# Designing a minibinder against an ACT domain-containing protein

The target was an ACT domain-containing protein from Eubacteriales.

Target sequence: MFVKQLSVFVENKQGALSDVVALLSENGINMRAISIADTQDFGVLRMIVQDCEKAKAVLKAEKVIVAVNEVVAVELADKPGALSEVLKVLSGGGVNVEYMYAFVNPVKQSSACVVLRATDNEKAAGLLKERNIPLISQEELDAI

Starting minibinder sequence: GKPEIIVELERKSENRVLGRYKEGDEVKGELLVEDDPSVENFINFAKRIARKDKRPLRIEIKQ

The two are predicted to dock like this:
């Protein structure tokens, strides 16, 4: 069970990020989470958005380099060590995490969530489910 | 100067090409593209960086 993420390649020039954000906003697309990584040559913008397929189409029509990926969304218990537990479960099962970023879940007073991409997302999800660590579904994200 | 940019294109299926933006053996970004305009856009993205930075660019087709 995975959620959809946009991955957008942006040139390292002034305004490139704001142009992508503005284009999505002008088309009524809400951002739920955002992360940017710099590769020296360009940035990789990772986003969780409402209506991922519309967002992809909007960006593609403007010749923006975009793809949709699947990622794992994890609800963290509101206690010390919750993230460490997730990482220990994954590493103990031999799962490599490629990246991770924070996701704000406004639905409940439980506030801490993370999005992660593993080399093997199915194995990651399975290990977390065995340990009763709650995963957030696409349906749950769409209801927010 | 700055190192050569390599755009590596690997056909995964009839309608899917994996594009990699590389520097030597280092993959700096990859993207699965689903149509010819998206492949062209990916190549043009790399060409713009190469032109801006005055770097050589090479396109590789992986079998």
């Amino acid at each position: 069970m995975f959620v959809k993420q946009l991955s957008v390649f942006v040139e390292n020039k002034q305004g490139a990020l704001s142009d992508v954000v503005a284009l999505l906003s002008e088309n009524g697309i809400n951002m739920r989470a955002i992360s940017i990584a710099d590769t020296q040559d360009f940035g990789v913008l990772r986003m969780i958005v409402q209506d991922c397929e519309k967002a992809k189409a909007v960006l593609k029509a403007e010749k923006v380099i975009v793809a949709v990926n699947e990622v794992v969304a994890v609800e963290l218990a509101d206690k010390p060590g919750a993230l460490s537990e997730v990482l220990k479960v994954l590493s103990g099962g031999g799962v490599n995490v490629e990246y991770m970023y924070a996701f704000v879940n406004p639905v409940k007073q439980s506030s801490a969530c993370v999005v992660l991409r593993a080399t093997d997302n199915e194995k990651a999800a399975g290990l977390l489910k065995e340990r009763n660590i709650p995963l957030i579904s696409q349906e749950e994200l769409d209801a927010i | 100067g700055k190192p050569e940019i390599i755009v590596e294109l690997e056909r995964k299926s009839e309608n899917r090409v994996l594009g990699r933006y590389k520097e030597g053996d280092e993959v700096k970004g990859e993207l699965l593209v689903e149509d010819d305009p998206s492949v062209e856009n990916f190549i043009n993205f790399a060409k713009r960086i190469a032109r801006k930075d005055k770097r050589p660019l090479r396109i590789e087709i992986k079998q």

All structures and effects on binding described here were predicted by computer, not measured in a laboratory.

## Variant 1

The binder received Y21E in strand 2, L31I in strand 3, D35E in a loop and R48K in the helix. The starting design had no reliable placement on the target, so its contacts were unknown. The variant came out about level in the prediction and was not kept. Its placement was also uncertain.

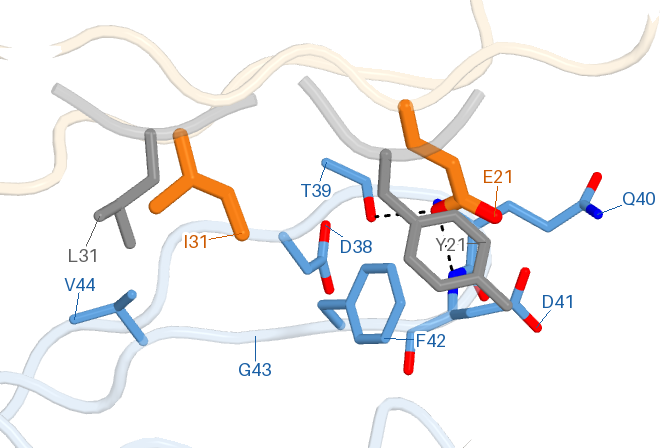
Y21E and L31I near target T39 to V44, with the old binder overlaid on the new pose, old side chains gray, new ones orange and target residues blue. Throughout, dashed lines are the polar contacts of just the one model drawn; the description keeps to bonds found in a majority of the models.

## Variant 2

Y21D and K28D put acids on binder strands 2 and 3, alongside N41I in the helix and R55N in a loop. Together they underperformed the starting design in silico. No dependable binding mode emerged to explain why.

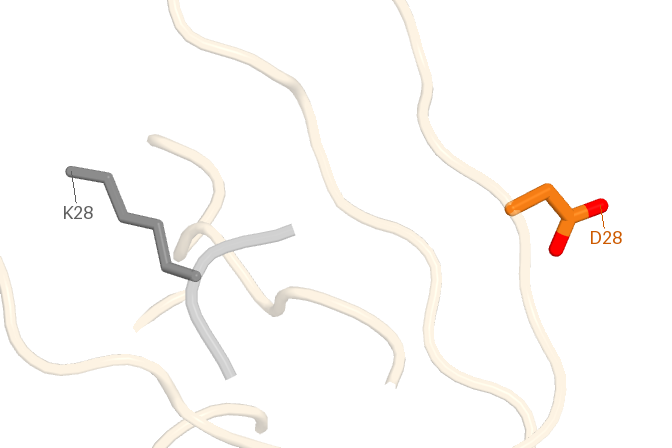
K28D in overlay, with no target residue close enough to draw.

## Variant 3

K28L alone exchanged a positive side chain on binder strand 3 for a hydrophobic one. The result was a predicted loss. The lysine's charge may have been useful, although neither model was firm enough to identify a partner.

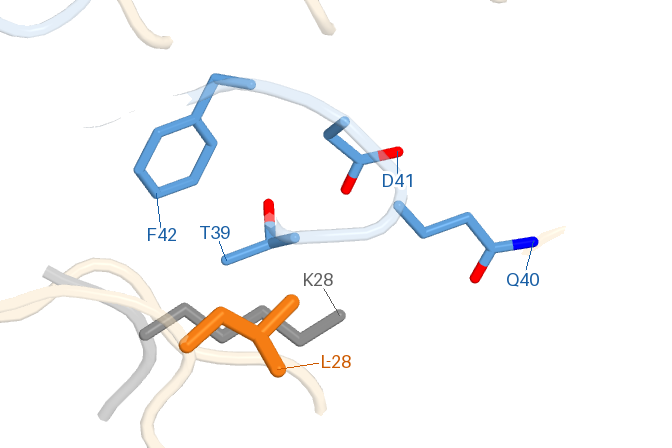
K28L beside target T39, Q40, D41 and F42.

## Variant 4

L31F replaced a leucine on binder strand 3 with a larger, rigid aromatic residue. It came out behind the starting design in the prediction. With the complex unresolved, a poor fit of the ring remained only a possibility.

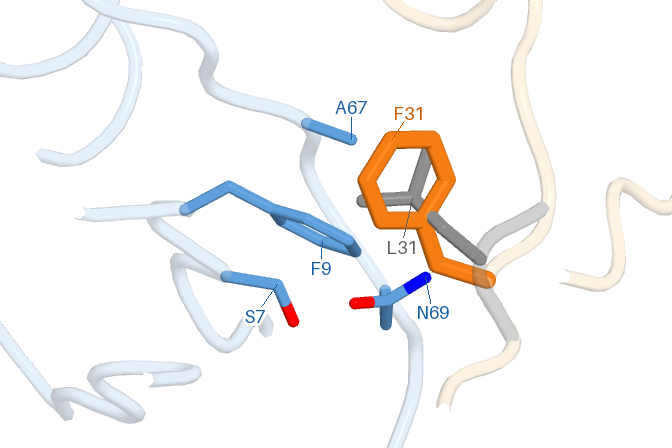
L31F in overlay, near target S7, F9, A67 and N69.

## Variant 5

Y21F and K28L on the binder's strands joined F45L and R48L in its helix, removing a hydroxyl, an aromatic ring and two positive charges. The set underperformed in silico. This greasier surface found no definite site on the target.

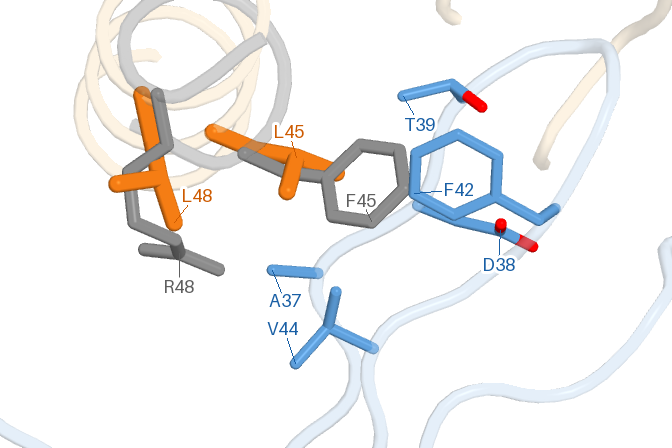
F45L and R48L in overlay, near target A37, D38, T39, F42 and V44.

## Variant 6

K52E reversed a charge in the binder's helix. A predicted loss followed. The position may have preferred a positive side chain, but there were no trustworthy contacts to confirm this.

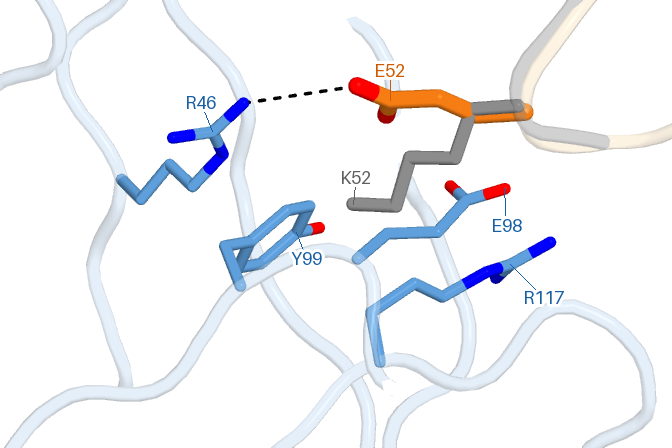
K52E in overlay, near target R46, E98, Y99 and R117.

## Variant 7

K28M and E30R altered binder strand 3, while F42N and F45L stripped two aromatic rings from the helix. The prediction put this variant behind the starting design. Its docking stayed uncertain, and no single substitution could be blamed.

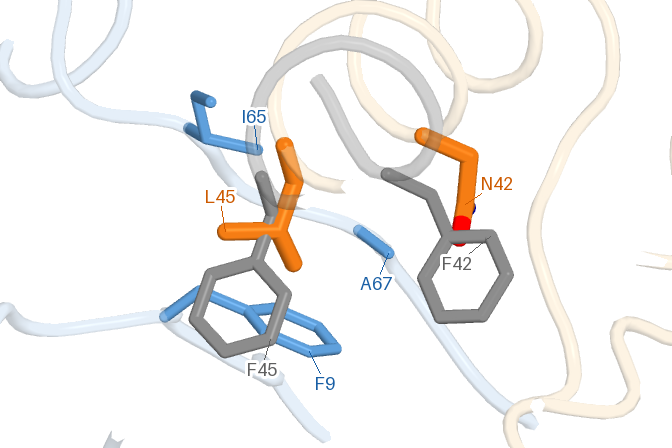
Binder F45L and F42N in overlay, near target F9, I65 and A67.

## Variant 8

K28Y, E30R and L32F gave binder strand 3 two rings and a charge reversal, and D35E lengthened a loop acid. The combination brought a predicted loss. The added aromatic surface did not settle the binder's position.

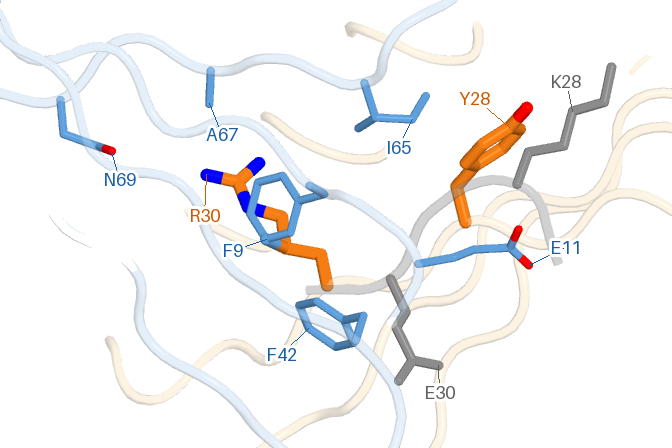
K28Y and E30R in overlay, near target F9, E11, F42 and I65.

## Variant 9

L31V shortened a side chain on binder strand 3, accompanied by R48Y and I49N in the helix and R55H in a loop. In silico, the variant underperformed the starting design. The modelled complex was too doubtful to supply a cause.

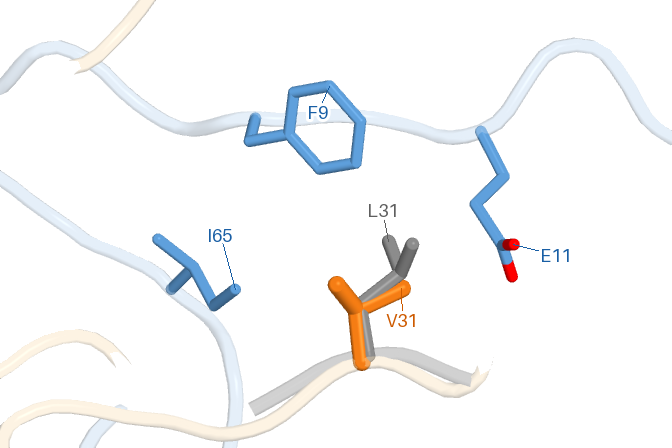
L31V in overlay, near target F9, E11 and I65.

## Variant 10

E30H and L31V on binder strand 3 were combined with F45Y in the helix and R55P in a loop. This set came out behind in the prediction, again without interpretable contacts.

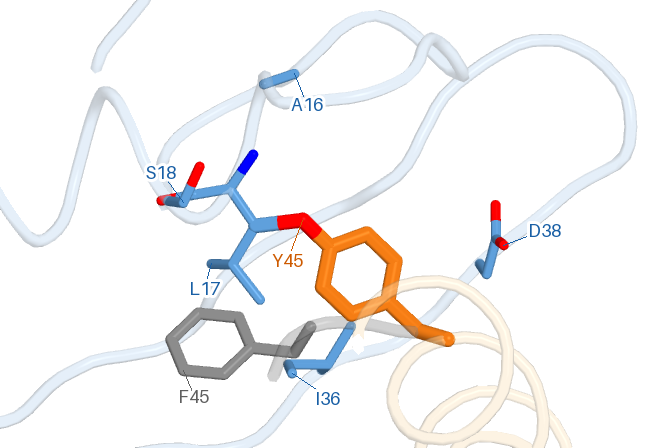
F45Y in overlay, near target A16, L17, S18, I36 and D38.

## Variant 11

K28P, E30R and L31P changed binder strand 3, and F42A removed a ring from the helix. The outcome was a predicted loss, with placement still unclear. Proline lacks the backbone NH used in strand pairing, so two of them may have disturbed the sheet.

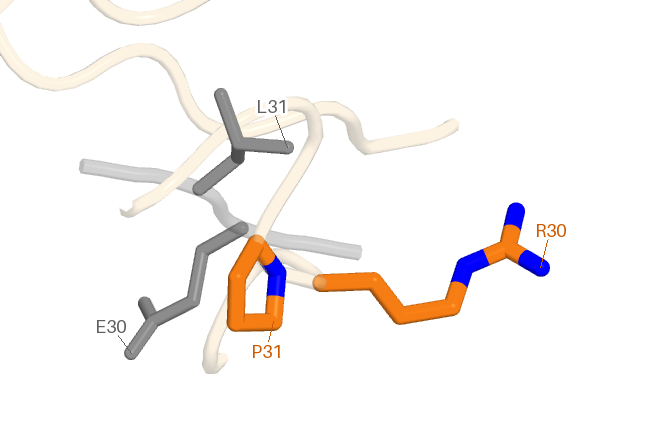
L31P and E30R in overlay, with no target residue close enough to draw.

## Variant 12

K52R exchanged a lysine in the binder's helix, whose contacts were unknown, for another positive residue. It outperformed the starting design in silico and became the best design so far. The binder now had a defined position, with R52 hydrogen-bonded to the backbone of target D41. Arginine's longer reach and broad array of hydrogen-bond donors probably helped it engage this target loop.

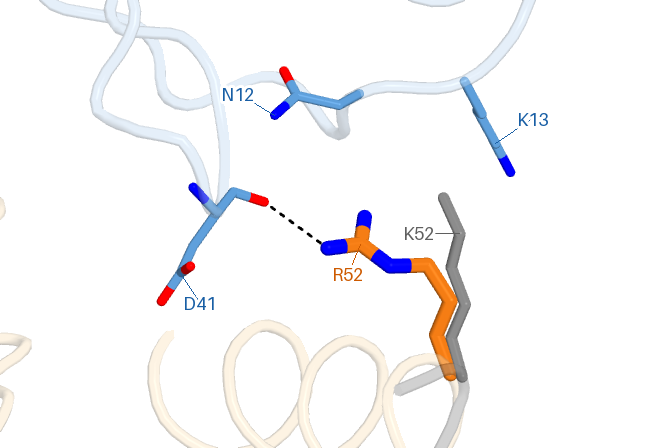
K52R near target N12, K13 and D41.

## Variant 13

E30D shortened an acid on binder strand 3 that had only grazed target F9. The variant fell behind the best design so far in the prediction. Its placement became unreliable again, which so marginal a contact did not explain. Aspartate's lower propensity to form strands may have contributed.

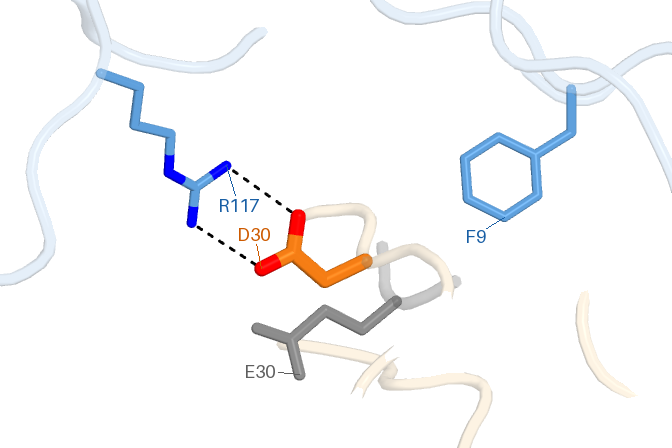
E30D near target F9 and R117.

## Variant 14

L31A trimmed a leucine on binder strand 3 that had rested against target F9, I65, V66 and A67. It produced a predicted gain and was carried forward with K52R. Alanine retained only the contact with target A67, but binder F42 now packed against target I65. The branched leucine may have fitted this patch awkwardly, so that removing it let the helix settle against the target.

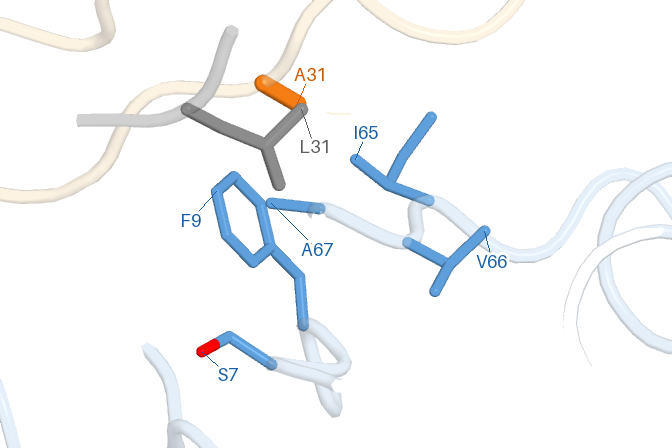
L31A facing target S7, F9, I65, V66 and A67.

## Variant 15

G19L, Y21F and E23S on binder strand 2 were combined with A31M on strand 3. Binder G19 had made no steady contact, while Y21 had lain against target D41 and F42 and hydrogen-bonded to the former. Binder E23 had held its negative charge near that same acid, and A31 had touched target A67.

The variant came out far ahead in the prediction, and all four substitutions were kept.

Binder M31 spread across target S7, V8, F9, I65, V66 and A67. Binder F21 kept the ring packing without the hydrogen bond, while L19 and S23 brushed target I65 and D41, respectively. Elsewhere, binder K28 gained packing against target D41, and binder E34 and D36 replaced D35 as salt-bridge partners of target K60. Flexible, unbranched methionine plausibly followed the largely hydrophobic strand surface better than leucine or alanine had, and E23S probably relieved repulsion. Their separate contributions were not isolated.

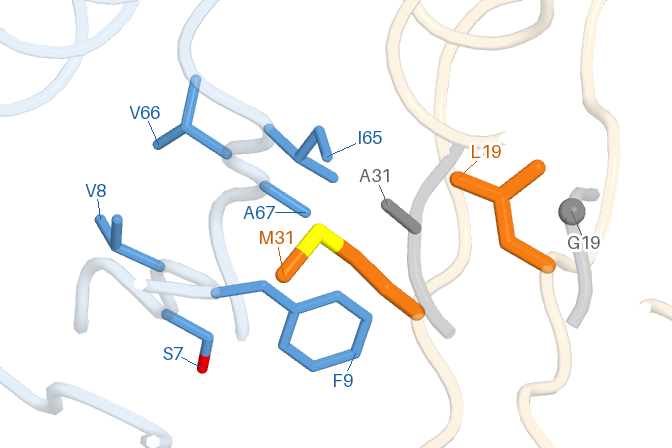
A31M and G19L with target S7 to F9 and I65 to A67.

## Variant 16

K28Q and E34Q on binder strand 3, D36Y in the following loop and R48E in the helix replaced charged residues. Binder K28 had paired with target D41, hydrogen-bonded to the backbone of target T39 and packed along that loop. Binder E34 had formed salt bridges with target K56 and K60, binder D36 with target K60, and binder R48 with target E11.

The predicted loss was large. Binder Q28 still hydrogen-bonded to target T39 and the Q40 backbone, but binder Q34 and Y36 had no lasting contacts, and E48 faced the like charge of target E11. Binder D35 regained target K60, while M31 lost target V8. Broken charge complementarity was the likely cause, though no one pair could be singled out.

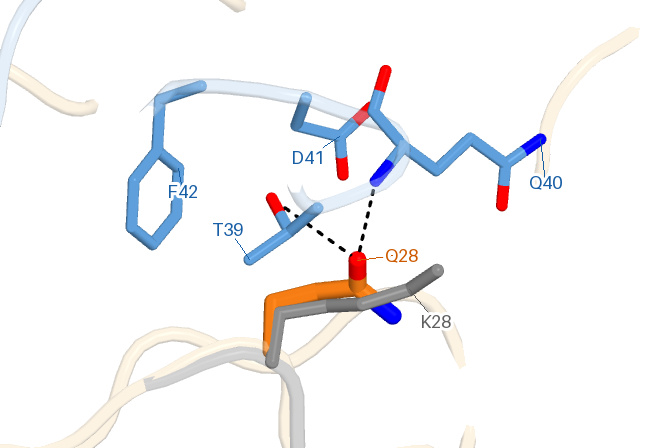
K28Q beside target T39, Q40, D41 and F42.

## Variant 17

F21L removed the ring on binder strand 2 that had leaned on target D41 and F42. It underperformed the best design so far in silico. Leucine still reached target F42 but no longer D41, suggesting that a broad, flat ring covered this loop better.

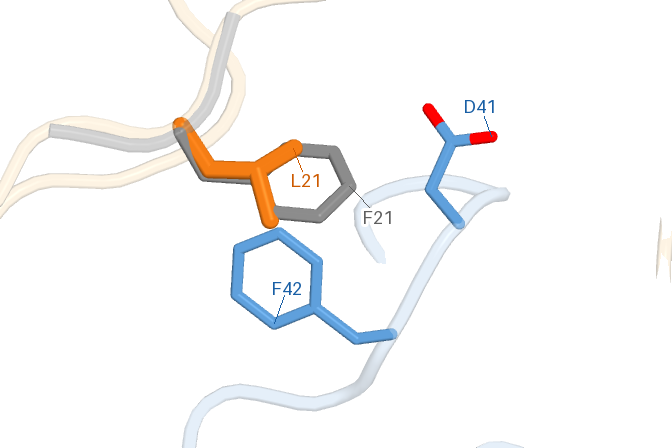
F21L beside target D41 and F42.

## Variant 18

E30Q, L32F and E34Q on binder strand 3 accompanied R52G in the helix. Binder E30 and L32 had lightly touched target F9 and A67, respectively, and E34 had paired with target K56 and K60. Binder R52 had by this stage bonded to the backbone of target N12.

The variant came out far behind in the prediction. The light contacts persisted, but binder Q34 made only a hydrogen bond to target K60, G52 had no steady partner, and M31 lost target V8. Losing the salt bridges and the arginine's hydrogen bond probably mattered, and glycine may also have loosened the helix.

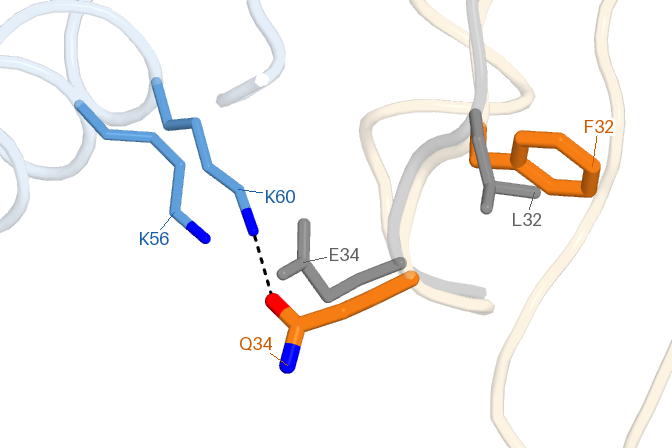
E34Q and L32F with target K56 and K60.

## Variant 19

F45L replaced a ring in the binder's helix that had nestled among target F9, V10, E11, F42 and I65. This single substitution caused a large predicted loss. Leucine kept target E11 and I65 but lost V10 and both phenylalanines. The ring appeared to tie the target's strand surface to its neighbouring loop, a span that leucine could not cover.

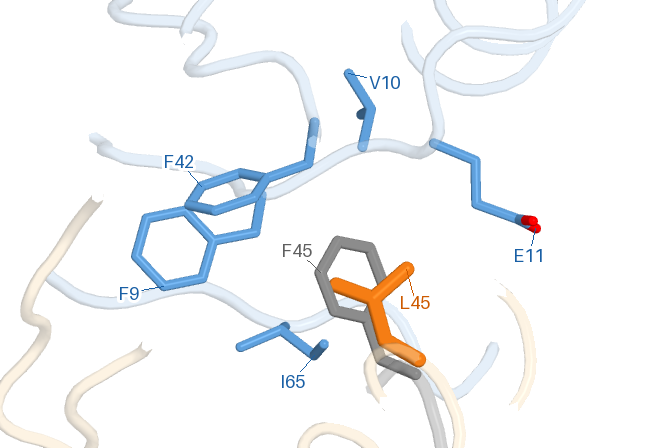
F45L among target F9, V10, E11, F42 and I65.

## What the predictions favored

The best design overall was variant 15, which far outperformed the starting design in silico. Relative to the start, it carried G19L, Y21F, E23S, L31M and K52R, and its interface was predicted with confidence.

Final sequence: GKPEIIVELERKSENRVLLRFKSGDEVKGEMLVEDDPSVENFINFAKRIARRDKRPLRIEIKQ

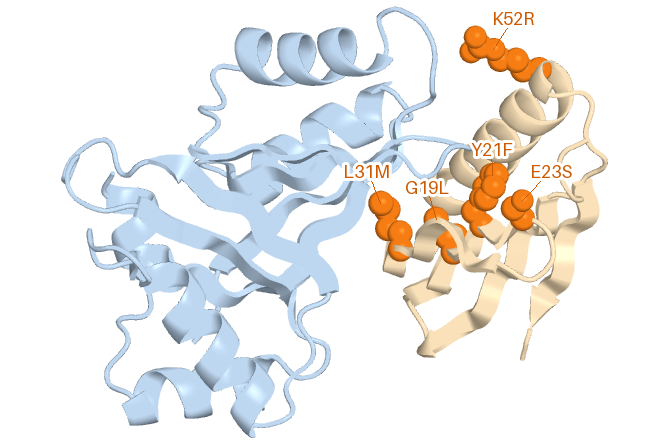
The final complex, with the target pale blue, the binder pale orange and side chains that differ from the start as orange spheres.

The predictions favored a hydrophobic centre over target F9 and I65, built from binder M31, F42 and F45. Single substitutions supported aromatic rings at binder position 45 and at position 21, which covered target D41 and F42. At binder position 31, shape seemed to matter more than size: alanine beat leucine, and flexible methionine belonged to the best combination.

Around this centre, the predictions favored complementary charges: binder K28 and R55 against target D41, binder R48 against target E11, and binder E34 and D36 against the target helix bearing K56 and K60. That evidence came from modelled contacts and grouped substitutions, whereas the benefit of arginine at binder position 52, a hydrogen-bond donor to the target backbone, was seen in isolation.

The predictions disfavored leucine in place of the binder rings at 21 and 45, aspartate at 30, and sets of substitutions that removed salt bridges or put prolines in strand 3. Acids facing target E11 or D41 also appeared best avoided, although the final design still held binder D53 near target D41.